Side-chain replacements in a minibinder against ribosome-binding factor A

The target is ribosome-binding factor A from Anaerofustis, a protein that helps the small ribosomal subunit mature.

Target sequence: MGYRIERVNELIKNELSLLIELELNDPRLKEAIISVVRVKATPDLKYAKVYVSVMGENNKKEEIIGVLDKAKGFLRKSIAKVLNTRNTPELIFELDNSLDYAMHIDEVLAGLDIKDDEYDR

Starting design: SPEKERLIRRYKRIQRRAIRETREAGDPRREEAGRRAYRKFVRLAGKEPDLEKIRELFRKALQVILN

Predicted starting complex, target first:
């Protein structure tokens, strides 16, 4: 019995967030805020869909996805170092325009005891 | 725009606090990622006239270190 899939998704999400910000040097990535919103690995760990939000100037979202796609081999290899599984999934990057993550951020802000609307007088 | 400037100042404070917490937790990779996302937020939010887009920029920048 290996990992629970939810734990694998979390590990990939956390590590990808850091790798994209710290280890990819393509200048197009410096012009946008790129966040990993969700990861959905298949139970057999063959594939992981990585949903990415891209916020920056102009409409460069597809170009940024292309940069991530070209880096997926490096990213997969780096993820393998943190996963304790026999196989590391192949990464499939997709744009995410969902607002679901906004609720998670609100929960974190509540934990920091900061609510912009309530405290900005 | 005074409203925009006030919002950006508040978001900068929140991000700096979150980054400080990663430093205090001994997480230098997350701290550095947070600082890079912070600089991107300042640059992009300064150019953005829409307050709701500034809020979204902030949420995405904070997400980098809160995963």
């Amino acid at each position: 019995m290996g990992y629970r899939i939810e734990r694998v998704n979390e590990l990939i999400k956390n590590e990808l967030s850091l790798l994209i910000e710290l280890e990819l040097n393509d200048p197009r990535l410096k012009e946008a805020i790129i966040s990993v919103v969700r990861v959905k690995a298949t139970p057999d760990l063959k594939y992981a869909k990585v949903y990415v939000s891209v916020m920056g100037e102009n409409n460069k979202k597809e170009e940024i996805i292309g940069v991530l796609d070209k880096a997926k081999g490096f990213l997969r290899k780096s993820i393998a170092k943190v996963l304790n599984t026999r196989n590391t999934p192949e990464l499939i990057f997709e744009l995410d325009n969902s607002l679901d993550y906004a609720m998670h951020i609100d929960e974190v802000l509540a934990g920091l005891d900061i609510k912009d609307d309530e405290y900005d007088r | 725009s005074p409203e925009k400037e006030r919002l950006i100042r508040r978001y900068k404070r929140i991000q700096r606090r979150a980054i400080r917490e990663t430093r205090e937790a001994g997480d230098p990779r997350r701290e550095e990622a947070g600082r890079r996302a912070y600089r991107k937020f300042v640059r992009l939010a300064g150019k953005e006239p829409d307050l709701e887009k500034i809020r979204e920029l902030f949420r995405k920048a904070l997400q980098v270190i809160l995963n």

The 67-residue binder has three helices. Helix 2 lies against the target helix bearing Glu15, Leu18, Glu21 and Leu22, and continues toward target Lys30 and Ile33. Helix 3 covers the target's strands at Ile33, Ser35, Ser53 and Met55 and meets another target helix at Ile105, Val108 and Leu109. Helix 1 reaches the target's tail at Ile114 and Tyr119.

All structures and effects described here come from computation, not from experiment. Each variant is made from the best design so far and compared with it.

1. A18V, in helix 1, is predicted to boost binding. The binder's Ala18 has no steady contact with the target, whereas valine just reaches target Leu112. A little more nonpolar surface may suit that leucine, though so light a touch is only a partial explanation. The replacement is carried forward.

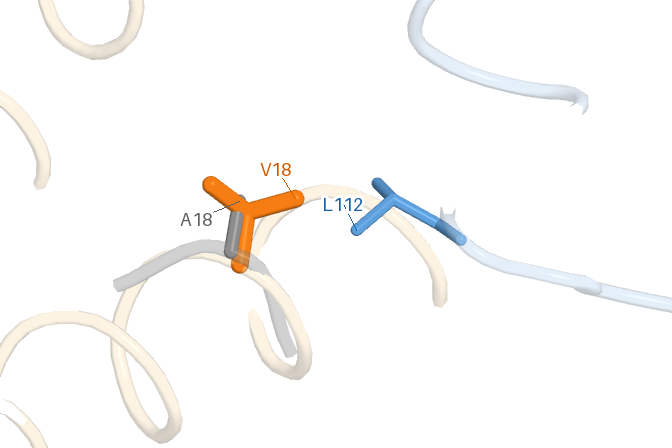
A18V beside target Leu112, with the old side chain gray, the new one orange and target residues blue, as in all the close-ups. The close-ups each come from a single predicted structure, whose polar contacts are dashed; the discussion ignores those that don't recur across predictions.

2. With R17D, E32D, E56K and L57F together, predicted affinity is much lower. In helix 1, Arg17 lies against target Leu112 and hydrogen-bonds to its backbone; the short aspartate hardly reaches it. Binder position 32 keeps its contact with target Leu22, and positions 56 and 57 keep theirs with target Met55. Losing the arginine is a plausible cause, but it is not tested alone. The variant is dropped.

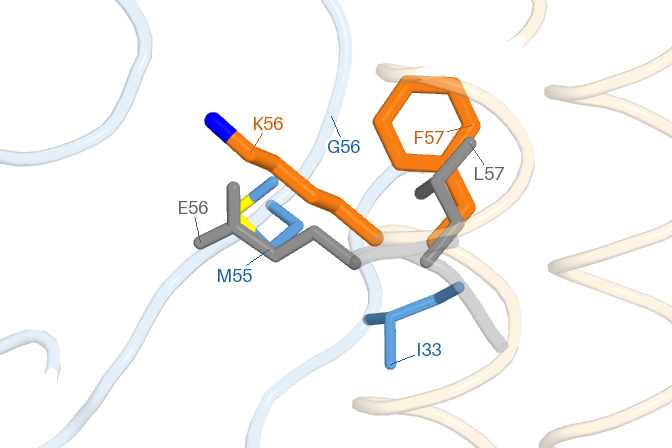
L57F and E56K with target Ile33, Met55 and Gly56.

3. R29Q, in helix 2, comes out far behind in the prediction. Arg29 forms a salt bridge with target Glu15 and rests against target Leu18 and Leu22. Glutamine, shorter and uncharged, keeps only Leu22. This site appears to need both a positive tip and a long stem to cover the leucine surface, so the arginine stays.

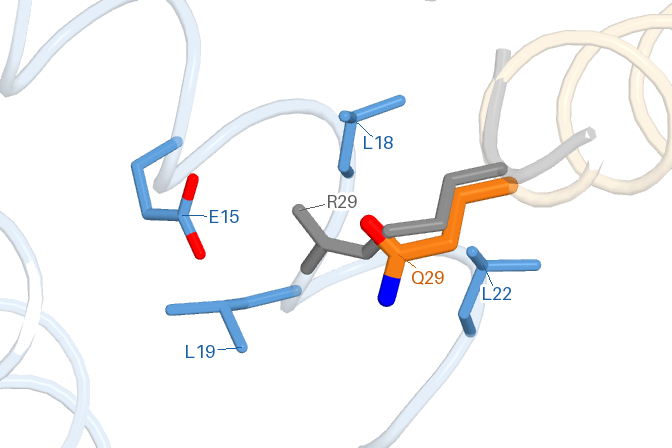
R29Q with target Glu15, Leu18, Leu19 and Leu22.

4. R13Y, in helix 1, is expected to hurt. Arg13 pairs with Asp116 in the target's acidic tail. Tyrosine instead hydrogen-bonds to target Glu118 and lies against it and Tyr119, while binder Leu66 loses touch with target Val108. The new contacts apparently do not repay the lost ones, and tyrosine is not kept.

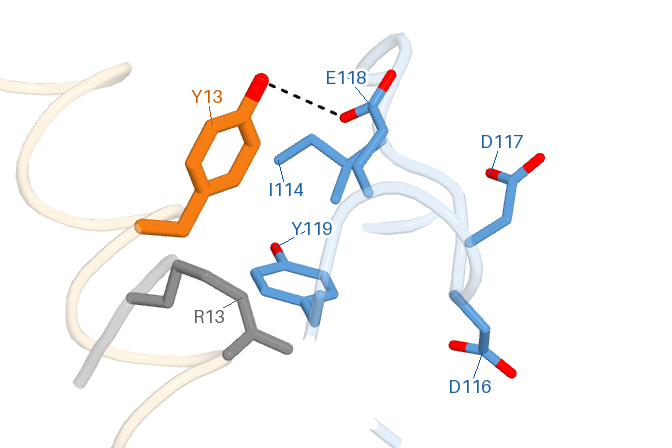
R13Y near target Asp116, Glu118 and Tyr119.

5. After K60N, in helix 3, the modelled interaction gets stronger. Lys60 simply leans on target Ser53 and Met55. Asparagine nestles among target Ile33, Ser35 and Met55, hydrogen-bonding to the backbone of Ile33 and Ser53 and to the side chains of Ser53 and Tyr101. A compact amide can both donate and accept hydrogen bonds, which probably suits the polar groups along these strands. This becomes the best design so far.

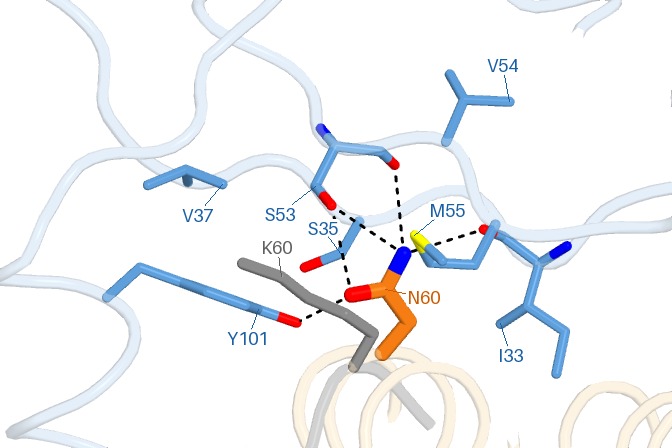
K60N among target Ile33, Ser35, Ser53, Met55 and Tyr101.

6. The combination of G34A, R39G, E56G and I65A comes out ahead in the prediction. Binder positions 34, 39 and 65 have no steady target contact before or after, and glycine at 56 gives up most of the contact with target Met55. Elsewhere, binder Ile14 gains contact with target Leu109 and Asp113. The replaced residues' own contacts do not explain the gain, which may reflect how the helices settle. All four are carried forward.

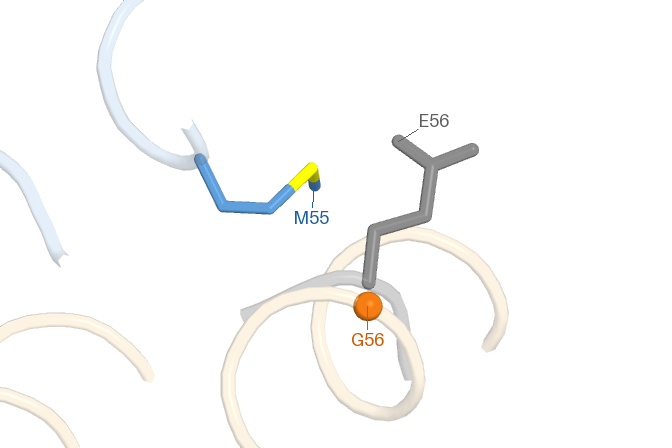
E56G beside target Met55.

7. R10I, L44V, R59V and L66W are together predicted to diminish binding sharply. The binder loses the salt bridges from Arg10 to target Asp113 and from Arg59 to target Asp106. Val44 no longer reaches target Ala32 or Ile33, while Trp66 settles against target Leu112. Trading charge pairs for nonpolar contacts seems a poor exchange here, though the blame cannot be divided. None is kept.

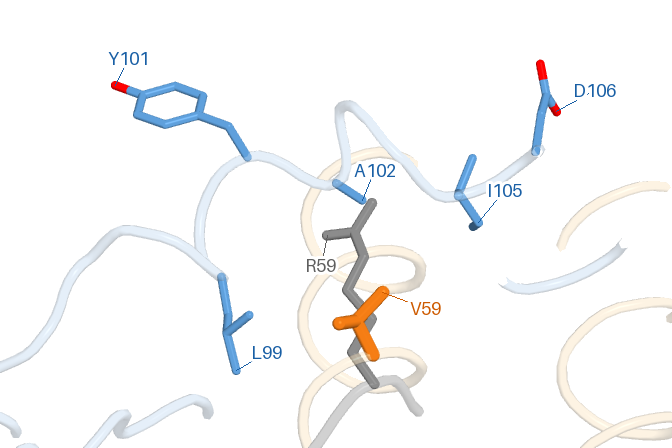
R59V with target Leu99, Ala102, Ile105 and Asp106.

8. G56E, which restores the original glutamate in helix 3, leaves predicted affinity about the same. Glutamate rests against target Met55, which glycine only brushes, so that contact seems to matter little. This also suggests that the gain in variant 6 comes from among its other replacements. The best design so far keeps glycine.

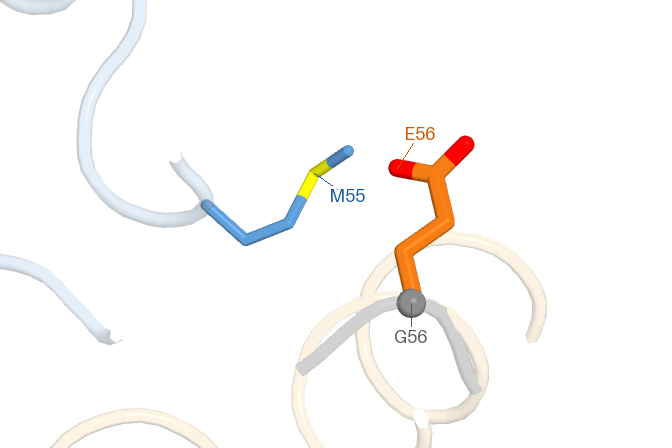
G56E beside target Met55.

9. The modelled interaction gets much weaker with R43N, R59F, N60D and L62I. Binder Arg43 bonds to the backbone of target Lys30 and pairs with Glu31, but asparagine makes no steady contact. Phe59 finds nonpolar partners, including target Leu99 and Ile105, at the expense of the Asp106 salt bridge. Asp60 still hydrogen-bonds to the strands, but no longer to target Ile33 or Tyr101, and Ile62 moves from target Leu109 and Leu112 to Val108. Removing positive charges and adding a negative one plausibly disfavors this acidic surface. The set is discarded.

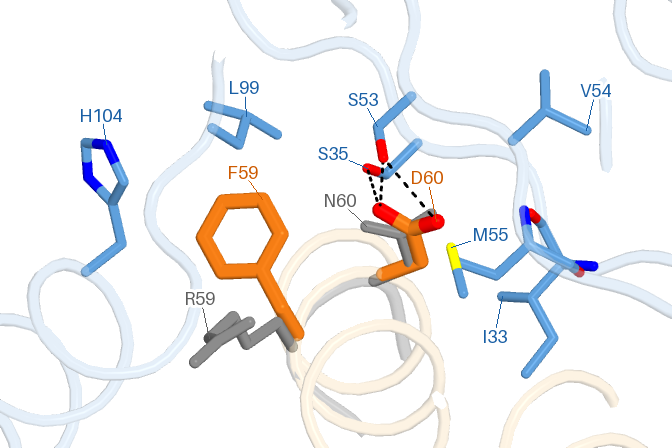
N60D and R59F with target Ile33, Ser35, Ser53, Met55, Leu99 and His104.

10. Predicted affinity is lower with N67W, at the binder's C-terminus. Asparagine touches target Lys13, whereas tryptophan lies against target His104. Farther away, binder Arg10 loses its salt bridge to target Asp113, and binder Ile14 leaves target Leu112. The bulky ring may disturb how the binder sits, and Asn67 is retained.

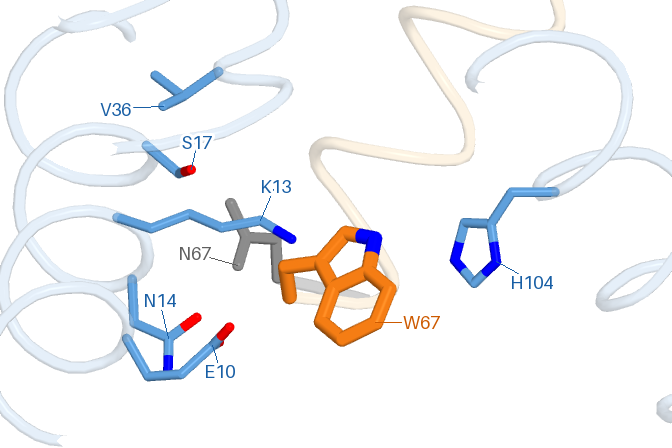
N67W with target Lys13, Asn14, Ser17 and His104.

11. A variant carrying R17L, A33K, K40W and L44F falls far behind in the prediction. No reliable binding arrangement emerges, so its new contacts cannot be read. It removes the bond from binder Arg17 to target Leu112, along with those from binder Lys40 to target Glu21 and the backbone of Leu29 and Ala32. Larger side chains at binder positions 33 and 44 may also crowd the interface. The variant is set aside.

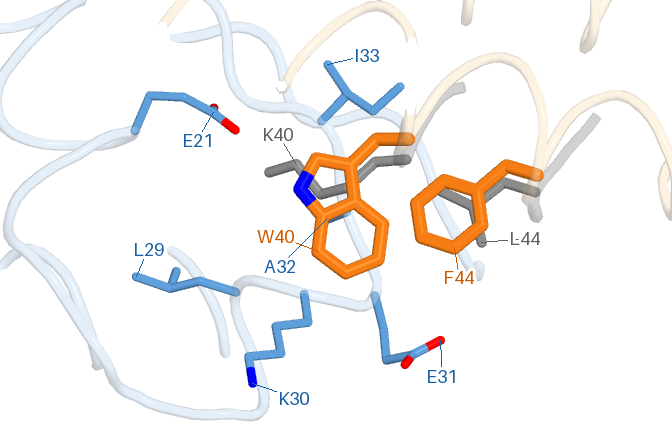
K40W and L44F, laid onto the earlier design's pose, with target Glu21, Leu29, Lys30, Ala32 and Ile33.

12. E32M, A33I, R59L and L62F are expected to hurt considerably as a group. Binder Met32 keeps the contact with target Leu22, Ile33 of the binder adds target Leu18, and Phe62 spreads over target Val108, Leu112 and Ile114. However, Leu59 cannot pair with target Asp106, and the bridge from binder Arg10 to target Asp113 also disappears. Extra nonpolar contact again seems not to make up for lost salt bridges. These replacements go no further.

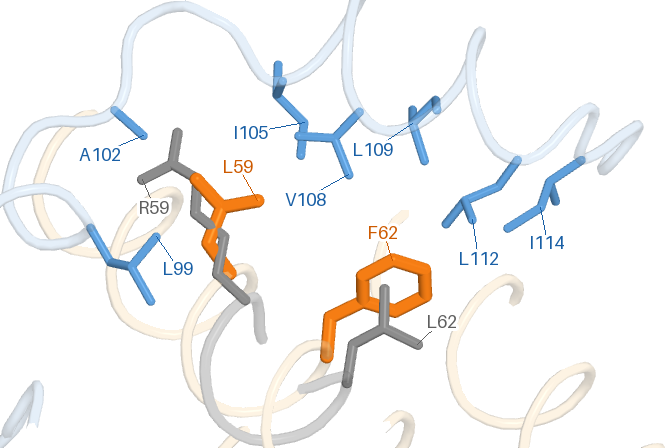
R59L and L62F with target Leu99, Ile105, Asp106, Val108, Leu109 and Leu112.

13. A37S, R43Y, L57V and Q63G are predicted to diminish binding. The backbone hydrogen bond between binder position 37 and target Glu21 is lost, as are the links from binder Arg43 to target Lys30 and Glu31. Val57 falls short of target Ile33, and Gly63 lacks the side chain that fits against target Ser35, Tyr101 and Ile105. New salt bridges to the target's tail apparently cannot offset this thinner interface, and the best design so far is unchanged.

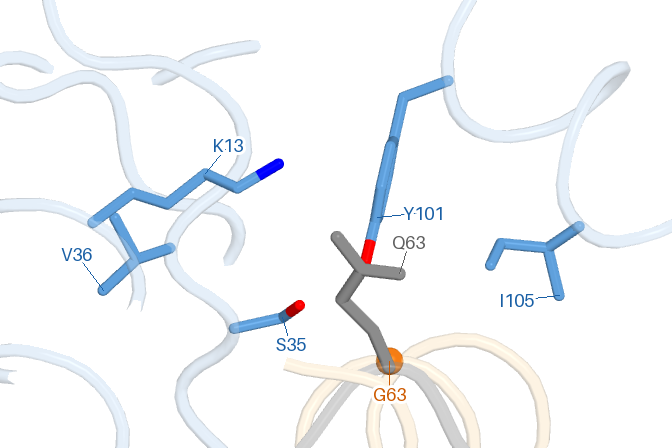
Q63G with target Ser35, Tyr101 and Ile105.

14. K40F alone makes the modelled interaction much weaker. From helix 2, Lys40 forms a salt bridge with target Glu21 and hydrogen-bonds to the backbone of target Leu29 and Ala32. Phenylalanine still touches target Lys30 and Ile33 but makes none of those bonds, and the binder shifts position. The lysine's charged amino group appears to be an anchor, so it stays.

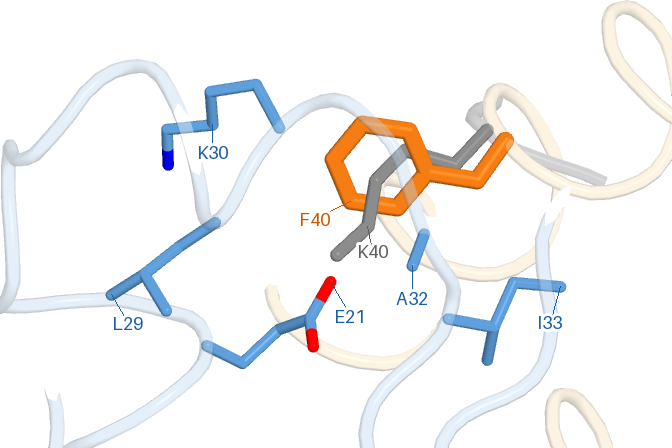
K40F with target Glu21, Leu29, Lys30, Ala32 and Ile33.

15. With A33L, K40A, L44M and R59K, the design comes out far behind in the prediction. The complex cannot be modelled with confidence, leaving the new contacts unknown. Alanine cannot supply the bonds of binder Lys40, a likely contributor given variant 14. Leucine might also crowd target Glu21 and Leu22, where binder Ala33 sits. The variant says little about Met44 or Lys59 individually and is not kept.

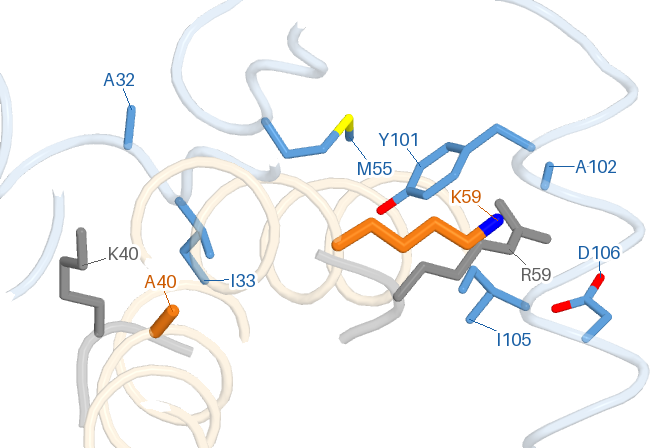
R59K and K40A, laid onto the earlier design's pose, with target Ala32, Ile33, Ala102, Ile105 and Asp106.

16. Predicted affinity is lower when R29Y, A37T, L44I and K53L are combined. Like the earlier glutamine, binder Tyr29 touches target Leu22 but loses Glu15 and Leu18. Thr37 contacts target Glu21 and Ile33 without the backbone hydrogen bond, Ile44 lets go of target Ile33, and Leu53 has no steady partner. The missing Glu15 salt bridge probably contributes, although the other changes share the suspicion. All four are dropped.

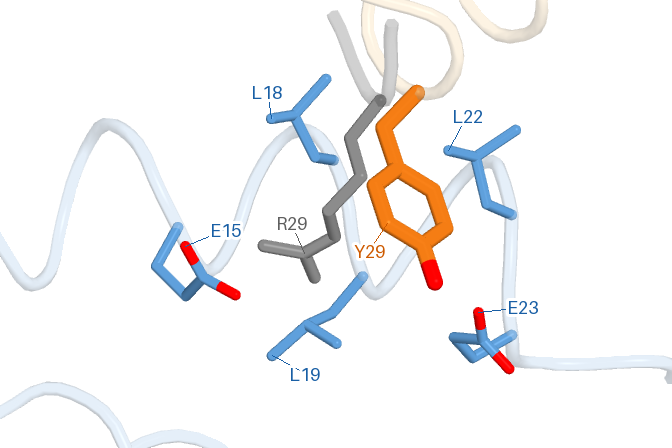
R29Y with target Glu15, Leu18, Leu19 and Leu22.

17. N60F, in helix 3, is expected to hurt. The ring covers a broad patch of the target, including Ile33, Ser35, Ser53, Val54, Met55 and Tyr101, but makes none of the asparagine's hydrogen bonds. Binder Arg10 also loses target Asp113. This site seems to reward well-matched polar groups over contact area, and Asn60 remains.

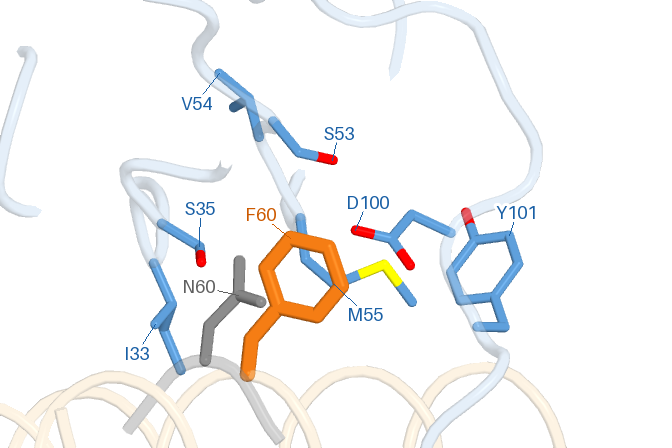
N60F among target Ile33, Ser35, Ser53, Val54, Met55 and Tyr101.

The best design overall is variant 6, which carries A18V, G34A, R39G, E56G, K60N and I65A. Its predicted affinity is much higher than that of the starting design, and its interface is modelled with confidence.

Final design: SPEKERLIRRYKRIQRRVIRETREAGDPRREEAARRAYGKFVRLAGKEPDLEKIRGLFRNALQVALN

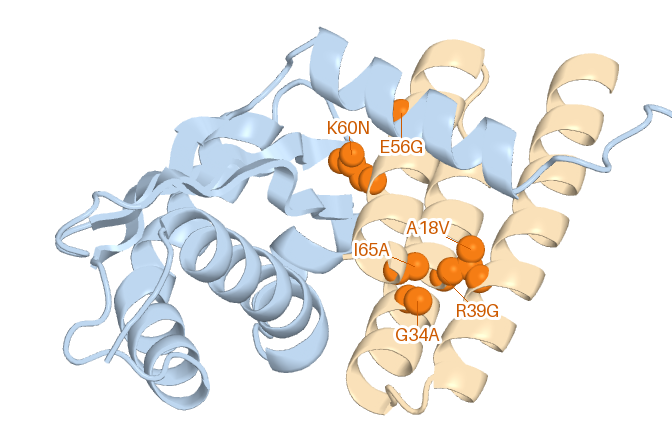
The whole final complex, with the target pale blue, the binder pale orange and the side chains that differ from the start as orange spheres.

The predictions favor a binder that meets this target's acidic and backbone groups with well-placed polar side chains. Single replacements give the clearest support to three binder positions. Position 29 wants a long, positive arginine to reach target Glu15 and cover Leu18. Position 40 wants lysine, bridging target Glu21 and the backbone of Leu29 and Ala32. Position 60 wants a small, neutral amide that hydrogen-bonds to the target's strands and Tyr101.

The predictions also favor keeping Arg13 and Asn67 and having valine at binder position 18. Binder Arg10, Arg43 and Arg59 pair with target Asp113, Glu31 and Asp106, and binder Arg17 holds the backbone of target Leu112. These look worth preserving, though they are replaced only in combinations. The same caution applies to the nonpolar support: small Ala33 and Ala37 facing target Glu21, Leu44 and Leu57 on target Ile33, and Leu62 on target Leu109 and Leu112. Binder position 56 accepts glycine or glutamate.

Above all, the predictions argue against exchanging a salt bridge or a well-fitted hydrogen bond for hydrophobic bulk, even when the new side chain touches more of the target.